Client: What surface of the target does this nanobody cover?

Consultant: The target is a YARHG domain-containing protein from Fibrobacter, possibly just one domain of it. The nanobody covers a largely helical patch where aromatic and aliphatic side chains lie beside acidic and polar ones. All structures and outcomes here are computed, not measured.

Client: The target sequence is: MLEKLSTVELSYEDLKSYSKDEKRILRNAIFAKHGYIFKSEDLKNYFGQFAWYAPKYSDINDQLNPIEKRNVGVLKILEE

The starting binder, our first template, is: QVQLQESGGGLVAAGGSLRLSCAASGNTISFYLMGWYRQAPGKERELVASIASDGSTKYADSVKGRFTISRDNAKNTVYLAMASLKPEDTAVYYCAAQPIILALSRRLPAEGYNYWGQGTQVTVSS

Here is the predicted structure of the unmutated complex.
């Protein structure tokens, strides 16, 4: 799944089937991949449990590829 | 990262009821697949019930219709309501959590949970 978030345009229909909390995790996983420093305590604690997460940057917008940008946008809309 | 503390165990007569609680700290349970396992003396630990972040549930055949798993995200707590208890329900009951990870499966896996509570004893007397 983590690779798909960066390489596959995830369909609206597929993403609608996830819960609100699952969508929030999926969207923020894209940021976590790029070393985003989360501000919210729950996301810091959640992603901090994974050895692959290395917080480095306060802004990762220039690091997102077009597929990632599209998937973030769709997930954000579906979270409401 | 998440810490789990069970409570509500004890001694109860056959046919009775108990409600187990699992208080979580360190993170929100809404980011975890939550479950209850039990282990009787000399037996393997077995899944009793699980509840996904979307509220979908799974039960062992031996407890269907008698046990109900639920979650209260606002209290950061998972419950196991146990009714019509039988002596064979006697076991240590464990709360377990598995993070919703980036290789997300929408299926509720039967195998290993990453975080476990200390356990609470349930004893059903005949």
């Amino acid at each position: 799944m983590l690779e798909k978030l960066s390489t596959v345009e995830l369909s609206y229909e597929d993403l609608k089937s996830y819960s609100k909390d699952e969508k929030r995790i999926l969207r923020n996983a894209i940021f976590a991949k790029h070393g985003y420093i989360f501000k919210s305590e729950d996301l810091k604690n959640y992603f901090g449990q994974f050895a692959w997460y290395a917080p480095k940057y306060s802004d990762i917008n220039d690091q997102l590829n077009p597929i990632e940008k599209r998937n973030v946008g769709v997930l954000k809309i579906l979270e409401e | 990262q998440v810490q789990l503390q069970e409570s509500g165990g004890g001694l109860v007569a056959a046919g009775g009821s108990l409600r187990l609680s699992c208080a979580a700290s360190g993170n929100t349970i809404s980011f975890y697949l939550m479950g209850w396992y039990r282990q009787a003396p000399g037996k393997e630990r077995e899944l009793v019930a699980s509840i996904a972040s979307d509220g979908s549930t799974k039960y062992a055949d031996s407890v269907k219709g008698r046990f109900t798993i639920s979650r209260d995200n606002a209290k950061n707590t998972v419950y196991l309501a146990m009714a019509s208890l039988k002596p064979e329900d006697t076991a240590v009951y464990y709360c377990a959590a598995q993070p919703i990870i980036l290789a997300l499966s929408r299926r509720l896996p039967a195998e290993g949970y990453n975080y476990w509570g200390q356990g609470t004893q349930v004893t059903v007397s005949s």

Numbering is sequential along each chain, with no antibody scheme. In the binder's CDR3, P99 rests on target Y46, Q49 and F50, while R106 contacts target Y18 and hydrogen-bonds to the S17 backbone. Would P99Y/R106V make the complex more or less stable?

Consultant: Less stable, by prediction. No reliable pose emerges, so the new contacts are unknown and neither substitution can be singled out.

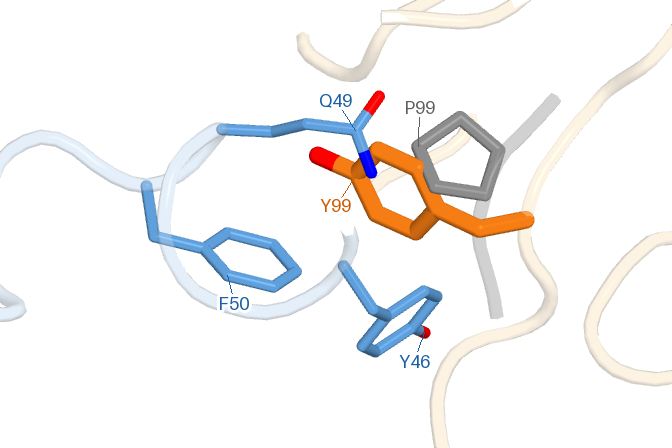
P99Y beside target Y46, Q49 and F50, with the old side chain gray, the new one orange and target residues blue. The close-ups each come from a single predicted structure, whose polar contacts are dashed; the description keeps to bonds found in a majority of the models.

Client: Binder D54, in CDR2, grazes target S19, and I101, in CDR3, lies against target F50. Is binding worse or better with D54S/I101L?

Consultant: Much better, as modelled, and this becomes the template. L101 reaches target A29 as well as F50, and its backbone hydrogen-bonds to Y46. S54 brushes target S19 and E22. Binder L104 and Y113 gain contacts, though R106 loses its hydrogen bond. Better hydrophobic fit and removal of a negative charge near E22 may both contribute.

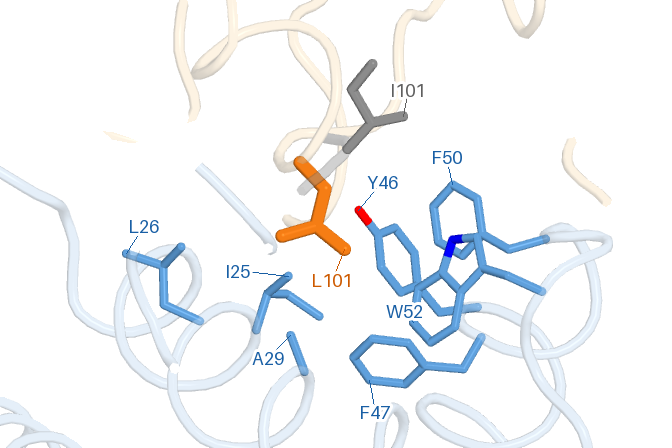
I101L among target A29, Y46, F47 and F50.

Client: Binder G26, in CDR1, only skims target N45, as S54 does S19 and E22. Is binding preserved in the G26N/S54E variant?

Consultant: No, it is predicted to fall. N26 still hardly meets the target. E54 settles against target S19 but brings its negative charge close to E22, so repulsion is a plausible cause.

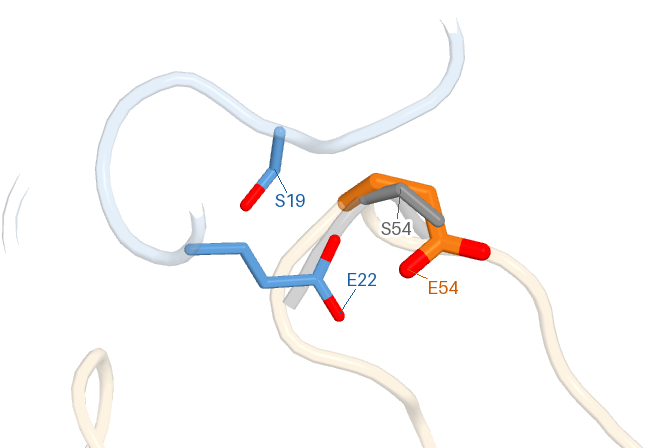
S54E near target S19 and E22.

Client: Binder Y32, in CDR1, leans on target Y46 and hydrogen-bonds to Q49. Does Y32T, together with G26N at the marginal N45 contact, strengthen or weaken the complex?

Consultant: It weakens the modelled complex greatly, leaving no dependable pose. Threonine is probably too short to replace either of the tyrosine's contacts, although G26N may share the blame.

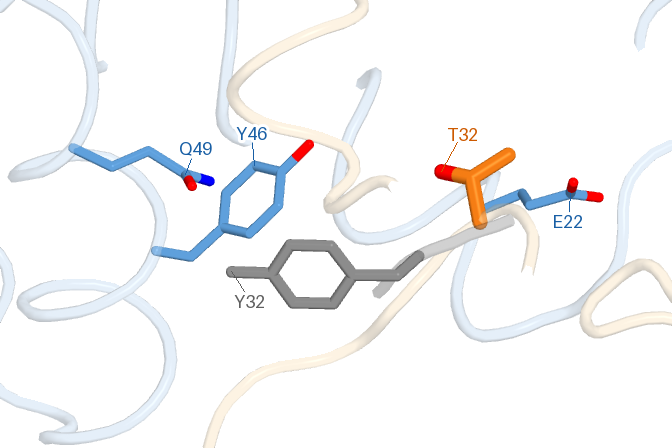
Y32T, laid onto the template's pose, with target E22, Y46 and Q49.

Client: Binder N27, also in CDR1, hydrogen-bonds to the target's D42 backbone. Might N27F/Y32F, which also alters that tyrosine on Y46 and Q49, bind more poorly?

Consultant: Yes, much poorer binding is expected. F27 finds no lasting contact. F32 still touches target Y46 and Q49 but lacks the hydroxyl for the hydrogen bond. That loss could matter, as could bulk at binder position 27.

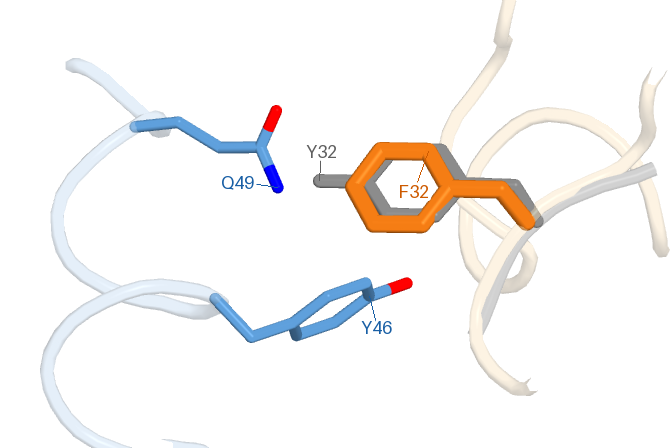
Y32F against target Y46 and Q49.

Client: Binder S30, in CDR1, hydrogen-bonds to target D21. L101 sits on target A29 and F50, with its backbone bond to Y46. What does S30H/L101F do to affinity?

Consultant: It sharply reduces predicted affinity. H30 only grazes target D21 and E22. F101 spreads across target L2, A29, Y46, F47, F50 and W52, yet both positions lose their hydrogen bonds. Wider hydrophobic contact apparently fails to compensate.

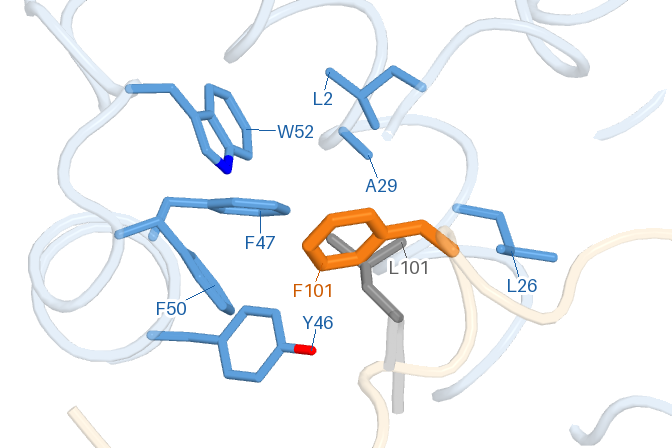
L101F among target L2, A29, Y46, F47, F50 and W52.

Client: Binder F31, in CDR1, nestles against target I25, D42, L43 and Y46, and P99 against Y46, Q49 and F50. With F31L/P99S, would the complex be more or less stable?

Consultant: Far less stable in the prediction, with no trustworthy pose. Both substitutions remove a ring next to target Y46, which may undo the packing there.

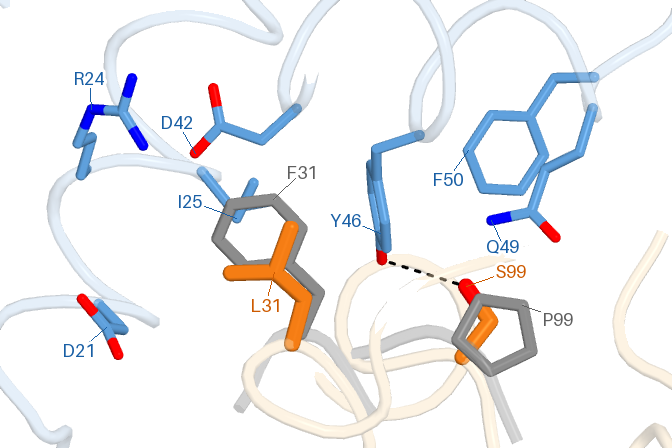
F31L/P99S with target I25, D42, Y46, Q49 and F50.

Client: Binder S53, in CDR2, hydrogen-bonds to target S19 and touches E22, while G26 skims N45. Is binding worse or better with G26D/S53K?

Consultant: Much worse, as computed, and the pose is uncertain. Lysine might seem a match for target E22, but it may be too long for this spot. Aspartate could also restrict a backbone that glycine leaves flexible.

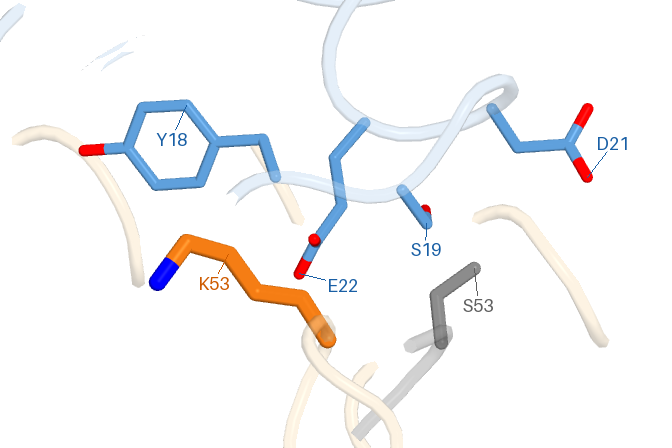
S53K, laid onto the template's pose, near target S19, D21 and E22.

Client: Binder S54 brushes target S19 and E22, and N114, in CDR3, has no persistent contact. Is binding preserved with S54D/N114T?

Consultant: No, predicted binding drops. T114 also stays clear of the target. D54 meets target S19, puts negative charge beside E22, and binder S53 loses its contact with E22. Both acids at position 54 thus suggest repulsion, though neither comes alone.

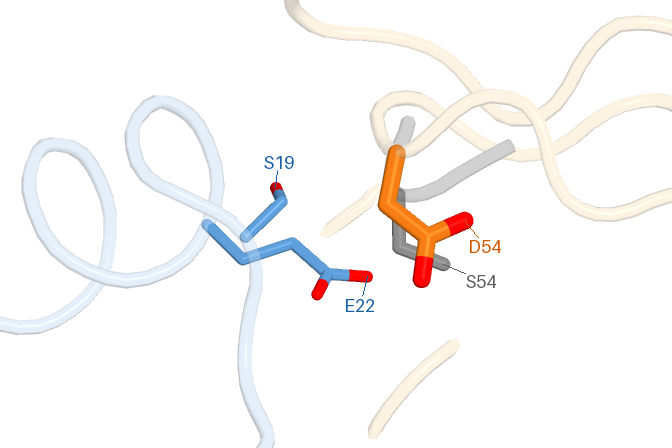
S54D near target S19 and E22.

Client: Does S30Y alone, replacing the binder serine bonded to target D21, strengthen or weaken the complex?

Consultant: It weakens the predicted complex severely, and no convincing pose remains. Taken with the histidine variant, this suggests that the space beside D21 suits a small hydrogen-bond donor and cannot take a ring.

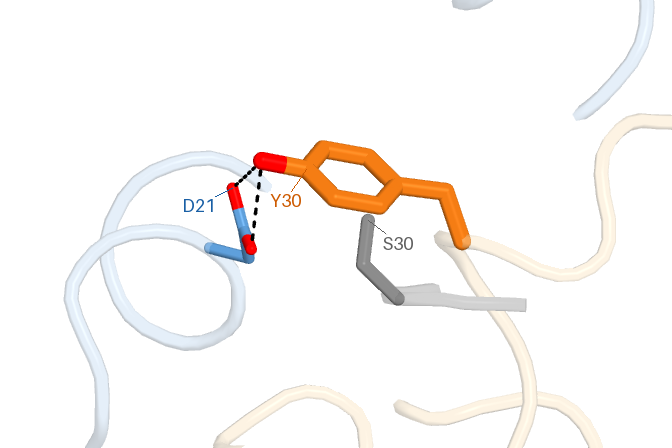
S30Y beside target D21.

Client: Might N27L, at the binder asparagine bonded to the target's D42 backbone, be expected to bind more poorly?

Consultant: Yes, poorer binding is expected. Leucine cannot make that bond and finds no stable contact instead. A sizeable hydrophobic group seems to earn nothing at this polar edge.

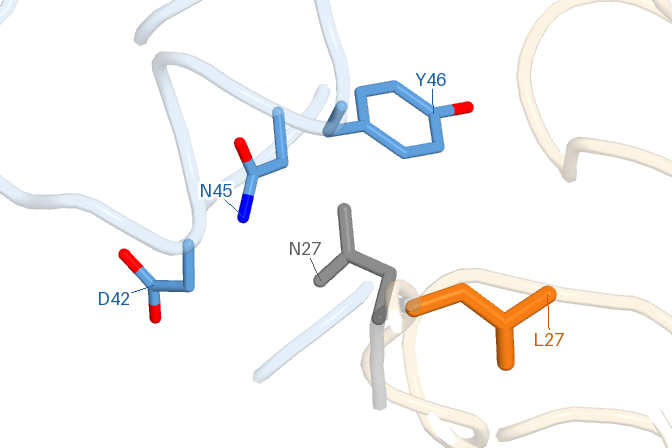
N27L near target D42, N45 and Y46.

Client: In CDR3, binder I100 touches target E22 and I25, L101 touches A29 and F50, and both backbones bond to Y46. What does I100L/L101F do to affinity?

Consultant: It lowers computed affinity a great deal. L100 keeps target E22 and the Y46 bond but loses I25. F101 now touches only E22 and loses its backbone bond. That bond disappears in both F101 variants, so the ring may unseat the loop.

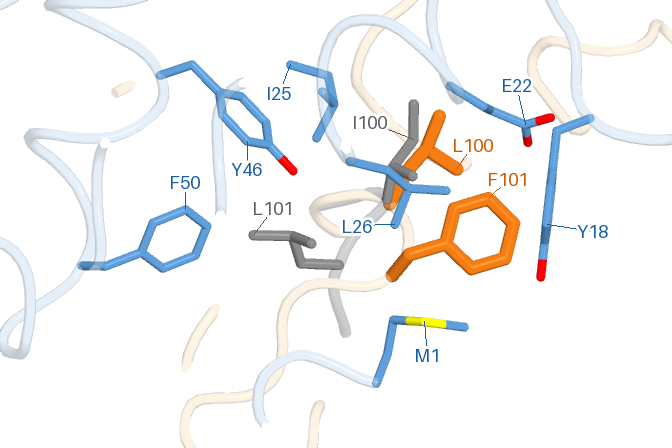
I100L/L101F with target E22, I25, Y46 and F50.

Client: Binder S53 bonds to target S19 and touches E22. Would S53Q alone make the complex more or less stable?

Consultant: Less stable, as modelled. Q53 keeps the contact with target E22 but loses the S19 hydrogen bond. Like lysine, glutamine may be too long for a place where serine fits.

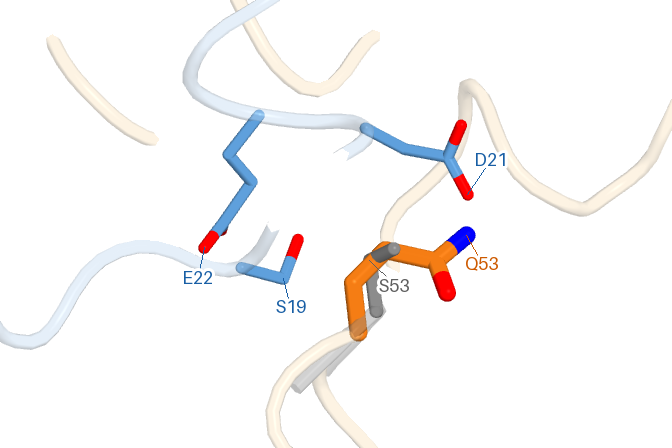
S53Q near target S19, D21 and E22.

Client: Binder N27 bonds to the target's D42 backbone, and P99 rests on Y46, Q49 and F50. Is binding worse or better with N27H/P99F?

Consultant: The prediction is far worse, without a credible pose. Every variant replacing P99 ends this way, hinting that proline's compact, rigid ring shapes CDR3, though each carries a second substitution.

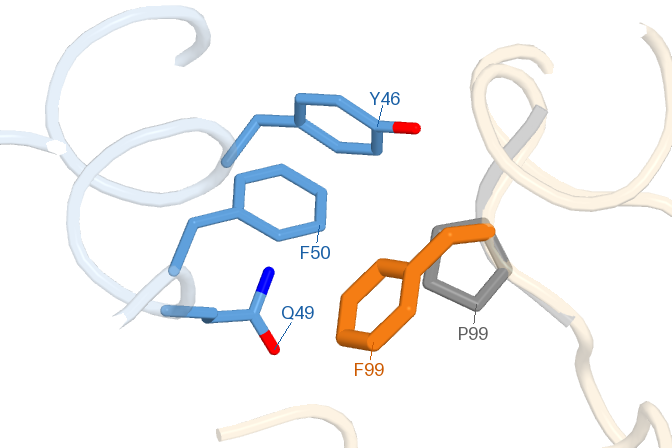
P99F beside target Y46, Q49 and F50.

Client: Binder I100 contacts target E22 and I25, with its backbone bond to Y46. Is binding preserved in the I100F variant?

Consultant: Preserved and improved, by prediction, so this becomes the template. F100 keeps those contacts and adds target Y18 and L26, while binder L104 trades target L26 for M1. The ring probably fills a hydrophobic hollow that the smaller isoleucine and leucine leave partly empty.

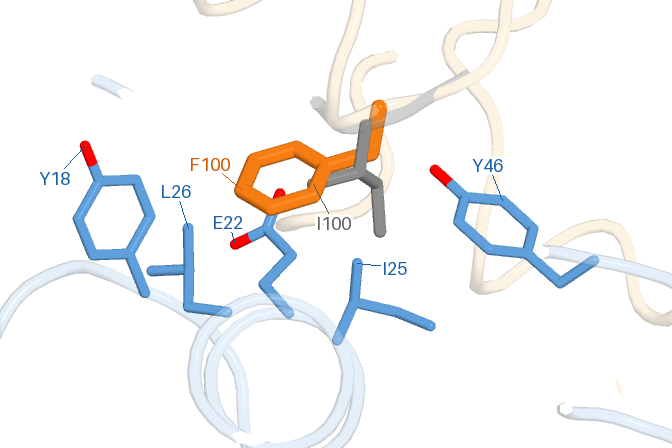
I100F among target Y18, E22, I25, L26 and Y46.

Client: Binder N27 still bonds to the target's D42 backbone, and Q98, in CDR3, has no lasting contact. Does N27G/Q98L strengthen or weaken the complex?

Consultant: It strengthens the predicted complex, and both substitutions are kept. Neither new residue holds a steady target contact, so contacts do not explain the gain. Loop shape may be involved, and the bond to D42 appears dispensable in this pairing.

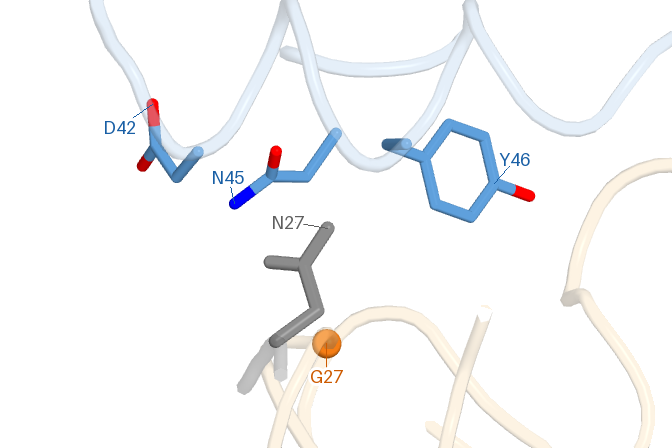
N27G near target D42, N45 and Y46.

Client: Which design comes out best overall?

Consultant: That last variant, carrying N27G/D54S/Q98L/I100F/I101L. It is predicted to bind far better than the start, with a confidently modelled interface.

Its sequence is: QVQLQESGGGLVAAGGSLRLSCAASGGTISFYLMGWYRQAPGKERELVASIASSGSTKYADSVKGRFTISRDNAKNTVYLAMASLKPEDTAVYYCAALPFLLALSRRLPAEGYNYWGQGTQVTVSS

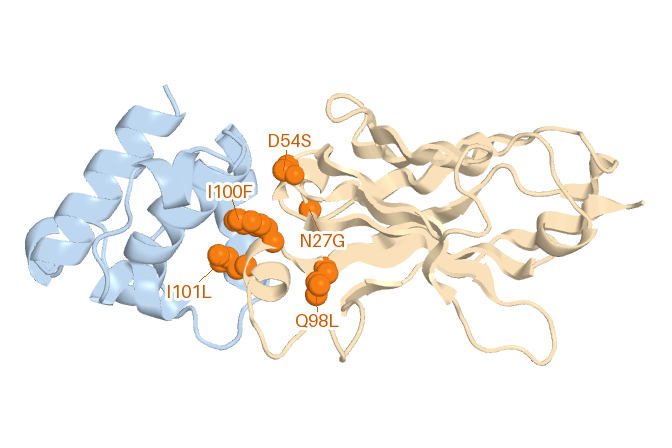
The final complex, with the target pale blue, the binder pale orange and side chains that differ from the start as orange spheres.

Client: What does this target want from a binder?

Consultant: The predictions favor a hydrophobic CDR3 anchored on target Y46. Binder P99 covers target Y46, Q49 and F50. F100 supplies an aromatic ring for target Y18, I25 and L26, and L101 an aliphatic chain for I25, F47 and F50, with both backbones bonded to Y46. Binder L102, L104 and F31 extend the packing.

Around that core, they favor hydrogen-bond donors, with binder Y32 and Y115 meeting target Q49. Small serines suit the acidic side: binder S30 bonds to target D21, while S53 and the S54 backbone bond to E22 in the final design.

They argue against bulk at binder positions 27, 30 and 53. Less certainly, since these changes come only in pairs, they disfavor acids at 54, phenylalanine at 101, and replacing F31, Y32 or P99.